Student: A tryptophan on a helix stands out in the site on our target, gluconokinase from Nitrospira.

The target sequence is: MVILLMGIAGAGKTTIGRQLAAALGWPFCDGDAYHSPANIDKLSRGIPLTDEDRGPWLARIHAAIREWVTRRESVVLACSVLKASYRRAVLDGHRDQVRIVYLKADRRLLQQRLAQRTGHFMGEALLASQCEILEEPADALVVDAGEPATAIVGQIRAALDV

The starting nanobody is: QVQLVESGGGLVQPGGSLRLSCAASGFTFISYSMNWVRQPPGKGLEWVSGISMLGYDITYADSVEGRFTIIRDNDKKMVYLQMTSLKTEDTAVYYCAREDMIQSPDILLSLTVEGQGTQVTVSS

In silico complex, binder last:
């Protein structure tokens, strides 16, 4: 089983992902590790990616999920995949082996977290771009990103019976 | 060859402040999450703080949360640990560490600690 944590930057994908993986005894993978250095540089400066930039990243995530599913490995994966088309690309042929968890946060919470963690204004343009392209999943466990991390982890474990 | 060079340690009084620095080279720095770990006298390593590649996801051990701040500078390939309200139990050798792409449930097993560390001593 792969648990895919998705949400806008600042929603807590990595924080919740690490805590969930630790509680389950599963590996954790940050989907941003599959970006090119050029993509990471753009994102770290608050510059939104284009769909052309995302293509190779989505393909590498798909290959990782396929390998885990084929080997029957259990993994917690943090990956924004904000559009339905991105989710279809990474899940192609493996949807039944992946559980999507959407860390939902209101914009004020995201702005506060990004300002505290990245310092200046670099998060505002990125946040605006991500809010614009976000297509909320219909087939996901929705959790409130404003809750304490331990409560969110507990909710995910109970809902997914893990 | 992965190199991590820690600096900025020293002797301070309880309640004092220090800023630790870590200079990274020999790998594509921006592609890795980075962490601080510490080794108190006569004890094993303990994890202190982590920061994601993009700097958006920051975590702290309960014992340091609210007192320590982790910062990364991708242009300079630097990681910092701003420490305030220091306590005697913060006395340790501090190391920065590169995080593996796929993380073990035990974070310490997924960290590359290459440097000699920097000594922080909190004593009245």
């Amino acid at each position: 089983m792969v648990i895919l944590l998705m949400g806008i930057a600042g929603a807590g994908k990595t924080t919740i992902g690490r805590q969930l993986a630790a509680a389950l005894g599963w590996p954790f993978c940050d989907g941003d590790a599959y970006h090119s250095p050029a993509n990471i540089d753009k994102l770290s400066r608050g510059i939104p990616l284009t769909d052309e930039d995302r293509g190779p990243w989505l393909a590498r995530i798909h290959a990782a999920i396929r390998e885990w599913v084929t080997r029957r490995e259990s993994v917690v994966l943090a990956c924004s995949v904000l559009k339905a088309s991105y989710r279809r690309a990474v899940l192609d042929g493996h949807r039944d082996q992946v559980r999507i968890v959407y860390l939902k946060a209101d914009r004020r919470l995201l702005q506060q977290r990004l300002a505290q963690r990245t310092g200046h204004f670099m998060g505002e343009a990125l946040l605006a771009s991500q809010c614009e392209i976000l297509e909320e999943p219909a087939d996901a466990l929705v959790v409130d990103a404003g809750e304490p991390a331990t409560a969110i982890v507990g909710q995910i474990r109970a809902a997914l019976d893990v | 060859q992965v190199q991590l060079v820690e600096s900025g340690g020293g002797l301070v009084q309880p309640g004092g402040s220090l800023r630790l620095s870590c200079a990274a080279s020999g790998f594509t720095f921006i592609s890795y999450s980075m962490n601080w770990v510490r080794q108190p006298p006569g004890k094993g390593l303990e994890w202190v703080s982590g920061i994601s590649m993009l700097g958006y996801d920051i975590t702290y051990a309960d014992s340091v949360e609210g007192r320590f701040t982790i910062i990364r500078d991708n242009d300079k390939k630097m990681v910092y640990l701003q420490m305030t309200s220091l306590k005697t139990e913060d006395t340790a050798v501090y190391y920065c560490a590169r995080e593996d792409m796929i993380q073990s449930p035990d974070i310490l097993l997924s960290l590359t600690v290459e440097g000699q560390g920097t000594q922080v001593t909190v004593s009245s």

How do they meet?

Tutor: These structures and binding effects are model predictions, so experiments might show something different. Numbering runs sequentially along each chain, without an antibody scheme. The binder's first recognition loop, CDR1, rests against target Pro37 and Ile40. CDR2 reaches target Asp32, Leu43 and Arg117, while CDR3 runs beside the target strand carrying Phe28. Each round is compared with the reference, the best design so far.

Student: What does Y56R+P105Q do to the starting design?

Tutor: It lowers predicted affinity. Binder Tyr56 touches target Ala9 and hydrogen-bonds with Leu43 and Arg117, while binder Pro105 rests on target Gly25 and Trp26. With both rings replaced by flexible polar chains, the binder has no reliable placement, and neither substitution can be singled out.

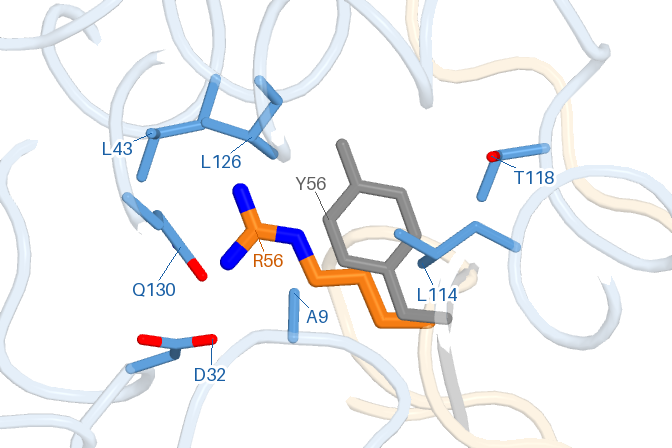
Y56R is shown near target Ala9, Leu43 and Leu114, with the old side chain gray, the new one orange and target residues blue. The close-ups each come from a single predicted structure, whose polar contacts are dashed; only those that persist from model to model count as bonds in the text.

Student: And Q103T, in CDR3?

Tutor: Predicted affinity is higher, making this the reference. Threonine keeps glutamine's backbone-to-backbone hydrogen bond with target Phe28 and trades packing there for another bond to that backbone. A short polar side chain may help secure the loop against the strand. Binder Ile102 also gains contact with target Cys29.

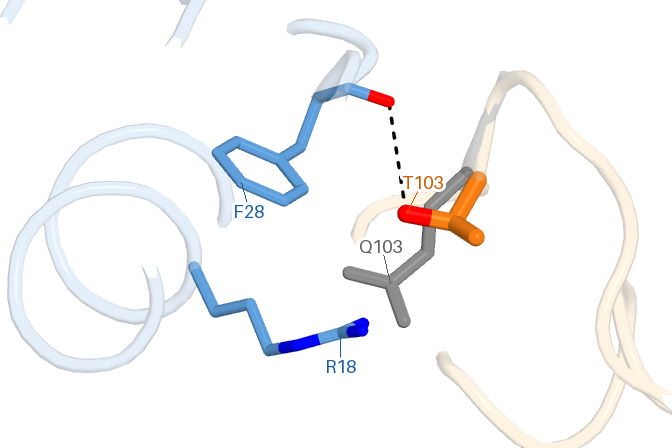
Q103T is shown with target Arg18 and Phe28.

Student: How does G55A+M101G+T103G fare?

Tutor: Predicted affinity falls sharply, and no dependable complex emerges. The glycines remove the side chains with which binder Met101 touches target Ala33 and binder Thr103 bonds to target Phe28. They may also loosen CDR3, though the alanine could contribute to the loss.

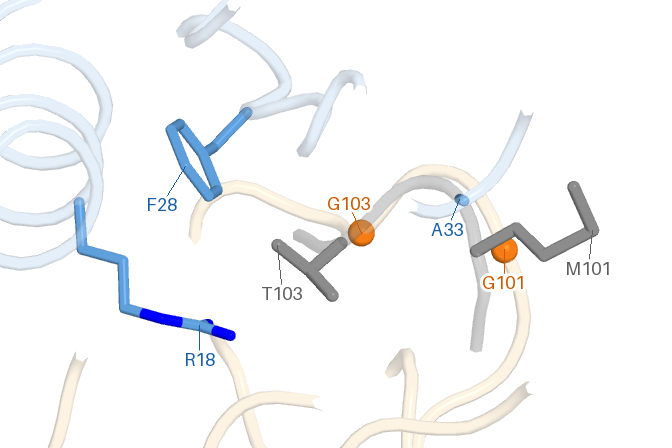
M101G+T103G appears beside target Arg18, Phe28 and Ala33.

Student: What about I102P alone?

Tutor: That gives much lower predicted affinity. Binder Ile102 lies against target Cys29, but the proline variant cannot be placed with confidence. Proline restricts the backbone, so it plausibly distorts the loop right beside the pairing with target Phe28.

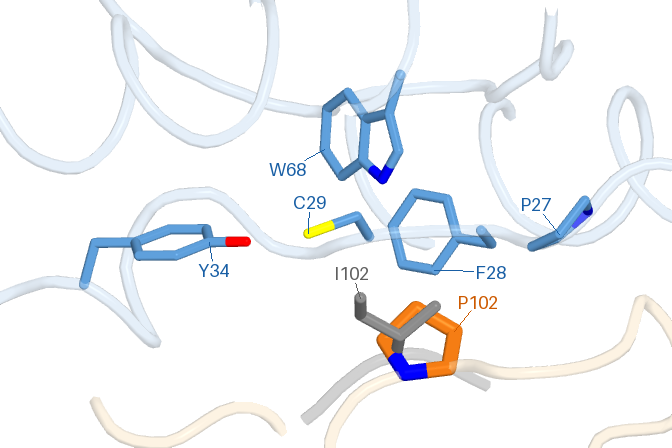
I102P is drawn among target Pro27, Phe28, Cys29 and Trp68.

Student: Where does G55L+M101V lead?

Tutor: To higher predicted affinity, and both substitutions carry forward. Binder Val101 keeps methionine's contact with target Ala33 and adds Tyr34, suggesting that a compact, branched side chain suits this helix. Binder Leu55, like the glycine before it, only grazes the target, although neighbouring Leu54 gains contact with target Asp32. Either substitution could be responsible.

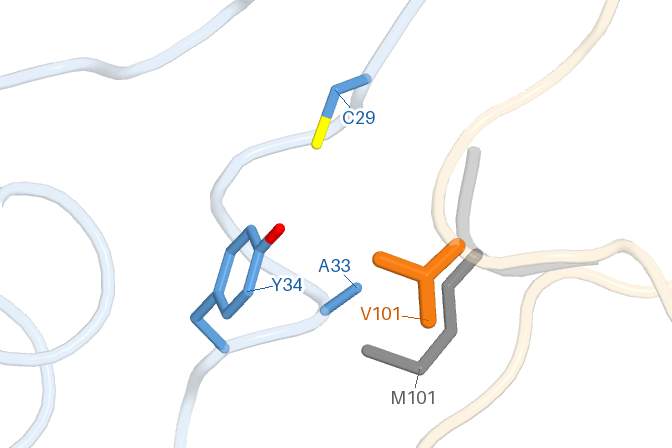
M101V is shown with target Cys29, Ala33 and Tyr34.

Student: What happens with L55G+V101L+T103Q?

Tutor: Predicted affinity is far lower, with no trustworthy bound arrangement. Binder positions 55 and 103 revert, giving up threonine's extra hydrogen bond, and a longer leucine replaces the valine against target Ala33 and Tyr34. Crowding there is possible, but the three effects cannot be separated.

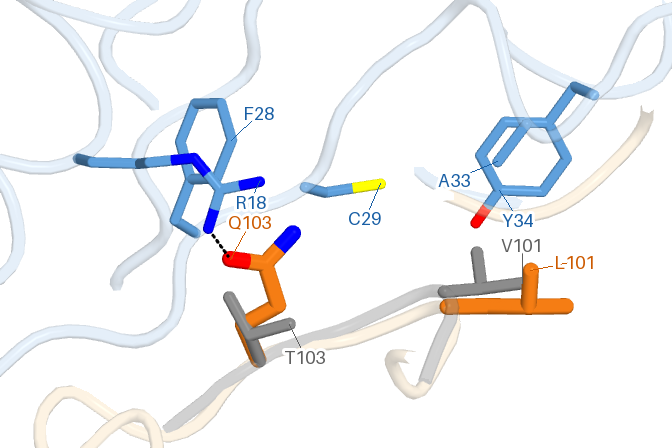
V101L+T103Q appears with target Phe28, Ala33 and Tyr34.

Student: And I30W+M53R, across CDR1 and CDR2?

Tutor: The pair lowers predicted affinity. Binder Trp30 covers target Pro37 and Ile40, as isoleucine already does. Binder Arg53 keeps methionine's contacts with target Asp32 and Ala33, loses Ile40 and forms a salt bridge with Asp30. Binder Asp57 gains a bridge to target Arg117, while binder Val101 loses target Tyr34. The new charge pairs apparently fail to repay the cost of fitting larger residues.

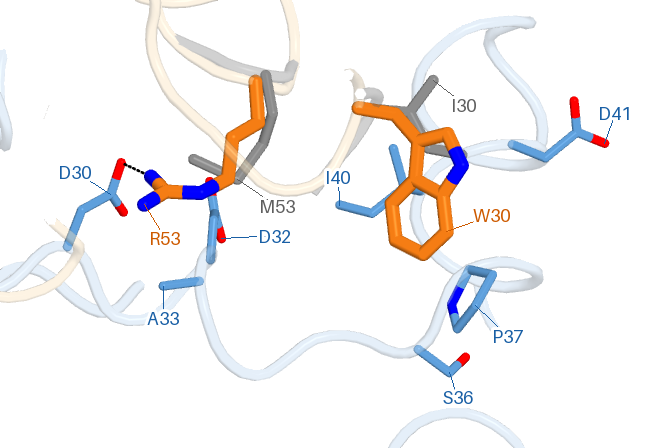
I30W+M53R is drawn with target Asp30, Asp32, Pro37 and Ile40.

Student: What does I58D bring?

Tutor: Higher predicted affinity, so it joins the reference. Binder Ile58 leans on target Arg117, whereas aspartate has no consistent partner. Negative charge may suit the neighbourhood of that arginine, and a close approach of like charges, binder Asp57 and target Asp30, disappears. The direct contacts alone do not explain the gain.

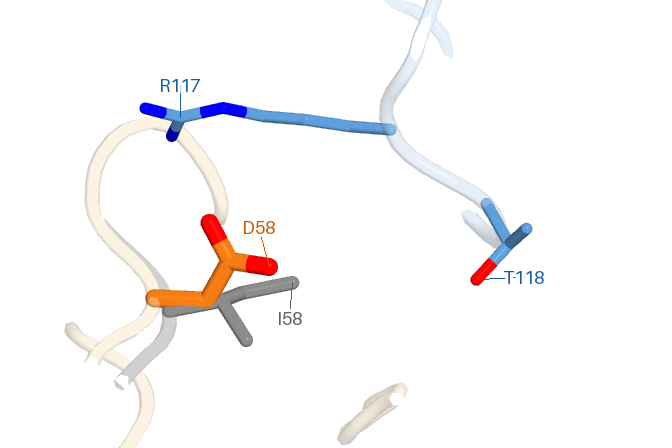
I58D is shown near target Arg117 and Thr118.

Student: How about T59W+I102L?

Tutor: Predicted affinity rises, and both are kept. Just past CDR2, binder Thr59 hardly reaches target Thr15, but tryptophan lays its broad ring against Thr14 and Arg18 on that helix. Binder position 102 exchanges target Cys29 for Pro27 and Val75 while keeping Trp68, the tryptophan you noticed. Leucine's shape may suit that hydrophobic patch, though the credit cannot be divided. Binder Thr103 loses its extra hydrogen bond.

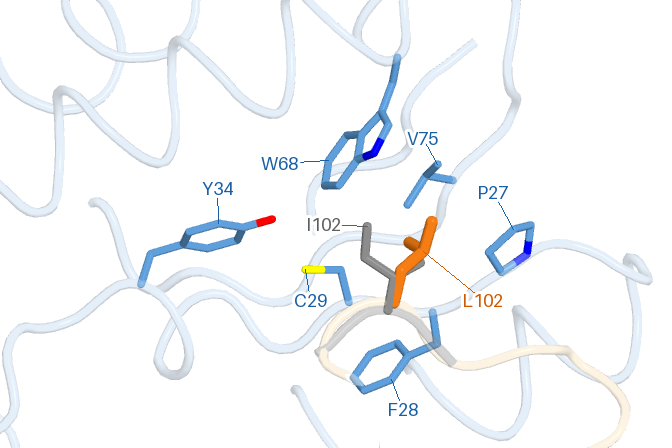
I102L is drawn among target Pro27, Cys29, Trp68 and Val75.

Student: What follows from Y56F+L102I?

Tutor: Predicted affinity is about the same, so the reference stays. Binder residue 56 only skims target Arg117 with or without its hydroxyl. Binder Ile102 returns to target Cys29 and keeps Trp68, giving up Pro27 and Val75. Either isomer seems acceptable in this setting.

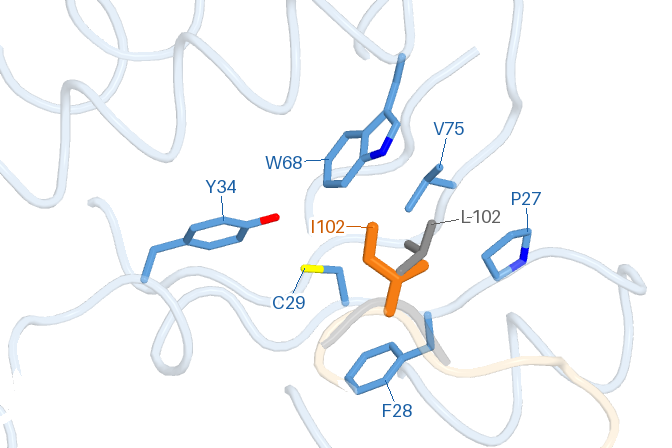
L102I appears with target Pro27, Cys29, Trp68 and Val75.

Student: And Y56R by itself?

Tutor: It yields lower predicted affinity. Tyrosine and arginine both make only glancing contact with target Arg117, so the contacts offer little explanation. Bringing one positive charge near another may be unfavorable, or the aromatic ring may help shape CDR2.

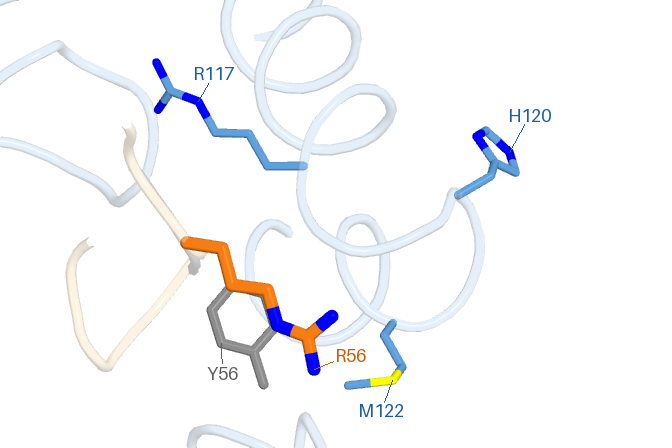
Y56R is shown near target Arg117, His120 and Met122.

Student: What is the result of M53R+W59T?

Tutor: Predicted affinity drops. Binder Arg53 turns methionine's contact with target Asp30 into a salt bridge, while binder Thr59 touches target Thr15 in place of tryptophan's Thr14 and Arg18. New polar contacts elsewhere do not rescue the design. Both Arg53 variants lose ground, which casts suspicion on arginine without isolating it.

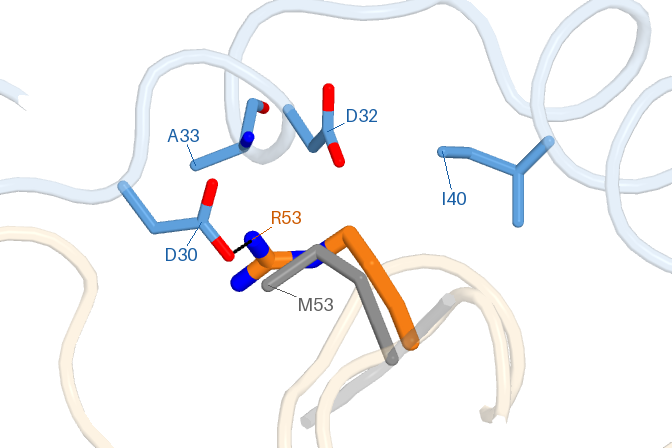
M53R is drawn with target Asp30, Asp32, Ala33 and Ile40.

Student: How does L55G+L102I compare?

Tutor: Its predicted affinity is much lower. In the current reference, binder Leu55 touches target Ala9 and makes a backbone hydrogen bond to Arg117; glycine loses both. Binder Ile102 contacts only target Cys29, leaving Pro27, Trp68 and Val75, and binder Leu54 and Val101 each lose a contact too. Since L102I is tolerated alongside Y56F, the glycine or the combination is the likelier cause.

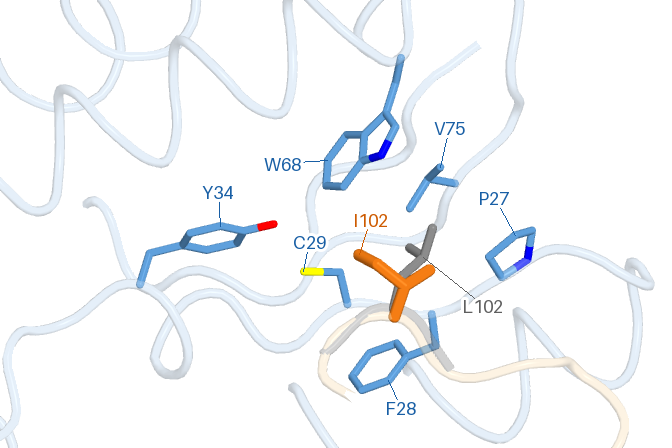
L102I is shown among target Pro27, Cys29, Tyr34 and Trp68.

Student: What about L54Y+P105N?

Tutor: There is a large fall in predicted affinity. Binder Leu54 fits against target Asp32 and Leu43, and binder Pro105 against target Gly25 and Trp26. The variant's placement is uncertain, so I can only suggest that tyrosine is too bulky or that asparagine sacrifices useful rigidity.

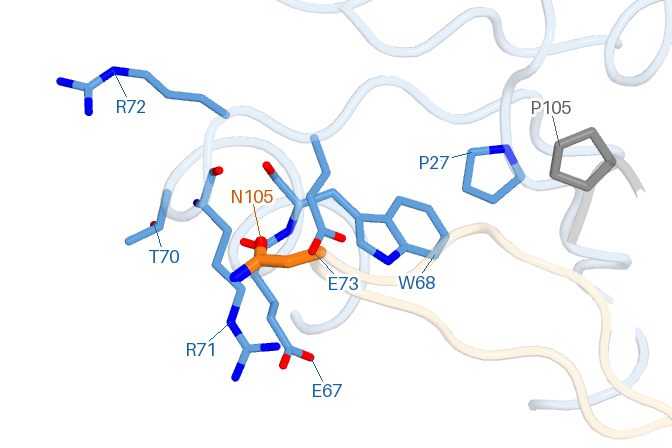
P105N, overlaid on the reference's pose, appears near target Pro27, Trp68 and Arg71.

Student: And W59T+V101L?

Tutor: Predicted affinity comes out lower. Binder Thr59 gives up tryptophan's contacts with target Thr14 and Arg18 and scarcely reaches Thr15. Binder Leu101 keeps target Ala33 but loses Tyr34, despite being larger than valine. Both positions lose packing, so both may contribute.

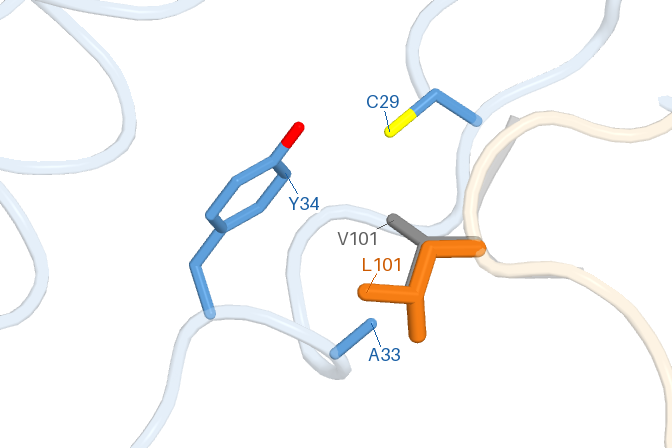
V101L is drawn beside target Cys29, Ala33 and Tyr34.

Student: What does M53I+Y56F+T103V do?

Tutor: It raises predicted affinity and becomes the reference. Binder Ile53 stays on target Asp32 and Ala33 but drops methionine's contact with Asp30. Binder Phe56, like tyrosine, just brushes target Arg117. Binder Val103 preserves the backbone bond to target Phe28 and adds packing there. With threonine's extra bond already gone, swapping its hydroxyl for a methyl plausibly helps, although that substitution is not isolated.

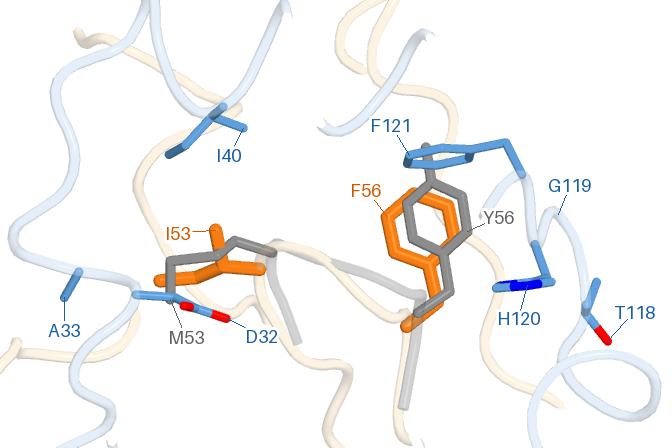
M53I+Y56F appears with target Asp32, Ala33, Ile40 and Phe121.

Student: How does W59T+V101P+V103Q turn out?

Tutor: Predicted affinity is far lower. Binder residue 59 trades target Arg18 for Thr15, and binder Pro101 only grazes the surface where valine sits against target Ala33 and Tyr34. Binder Gln103 retains both the backbone bond and the packing with target Phe28, which points toward the other two substitutions.

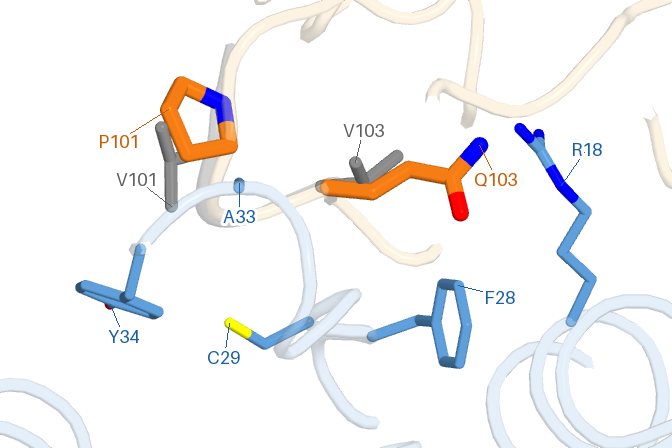
V101P+V103Q is shown with target Phe28, Ala33 and Tyr34.

Student: And L55G+D57E?

Tutor: Predicted affinity is essentially unchanged, and the reference stands. Glycine loses leucine's contacts with target Ala9 and Leu114, but binder Phe56 takes them over. Binder Glu57 gives up aspartate's salt bridge with target Arg117 and hydrogen-bonds to the backbones and side chains of target Thr14 and Thr15. Those gains may offset the missing leucine.

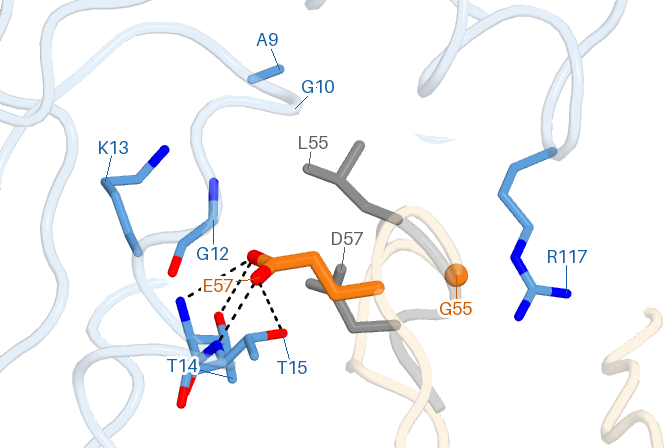
L55G+D57E is drawn with target Ala9, Thr14, Thr15 and Arg117.

Student: Which design is best overall?

Tutor: The one from the M53I+Y56F+T103V round. Relative to the start it carries M53I+G55L+Y56F+I58D+T59W+M101V+I102L+Q103V, with much higher predicted affinity and a confidently modelled interface.

Its sequence is: QVQLVESGGGLVQPGGSLRLSCAASGFTFISYSMNWVRQPPGKGLEWVSGISILLFDDWYADSVEGRFTIIRDNDKKMVYLQMTSLKTEDTAVYYCAREDVLVSPDILLSLTVEGQGTQVTVSS

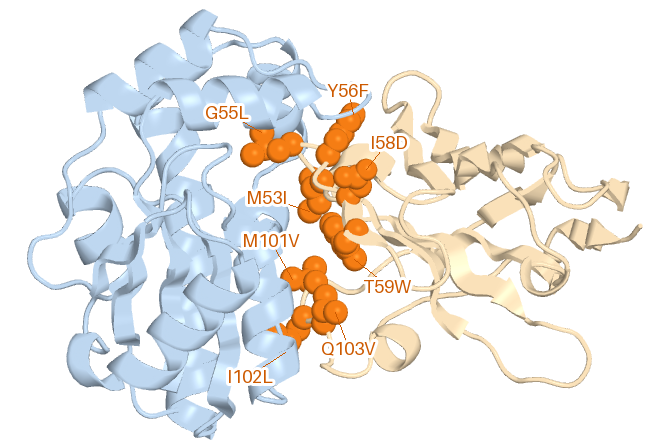
The whole final complex shows the target in pale blue and the binder in pale orange, with side chains that differ from the start as orange spheres.

Student: So what does this target want from a binder?

Tutor: The predictions favor a hydrophobic CDR3 paired with the target's strand. That means compact valine at binder position 101 against target Ala33 and Tyr34, leucine or possibly isoleucine at 102 by target Trp68, and a small branched residue at 103 whose backbone bonds to target Phe28. Binder Pro105 stays against target Trp26.

Around CDR2, they favor aliphatic side chains at binder positions 53 and 54 over target Asp32, Ala33 and Leu43, and cover for target Ala9 and Leu114, supplied in the best design by binder Leu55. An aromatic residue suits binder position 56, and acidic ones suit 57 and 58. Target Arg18 takes packing from binder Trp59 and a salt bridge from binder Glu99, while binder Ile30 covers target Pro37 and Ile40.

In the binder, the predictions argue most directly against proline at 102 and arginine at 56. From combined substitutions only, they also disfavor arginine at 53, threonine at 59, and glycine, leucine or proline at 101. On this surface, a close fit appears to count for more than an added salt bridge.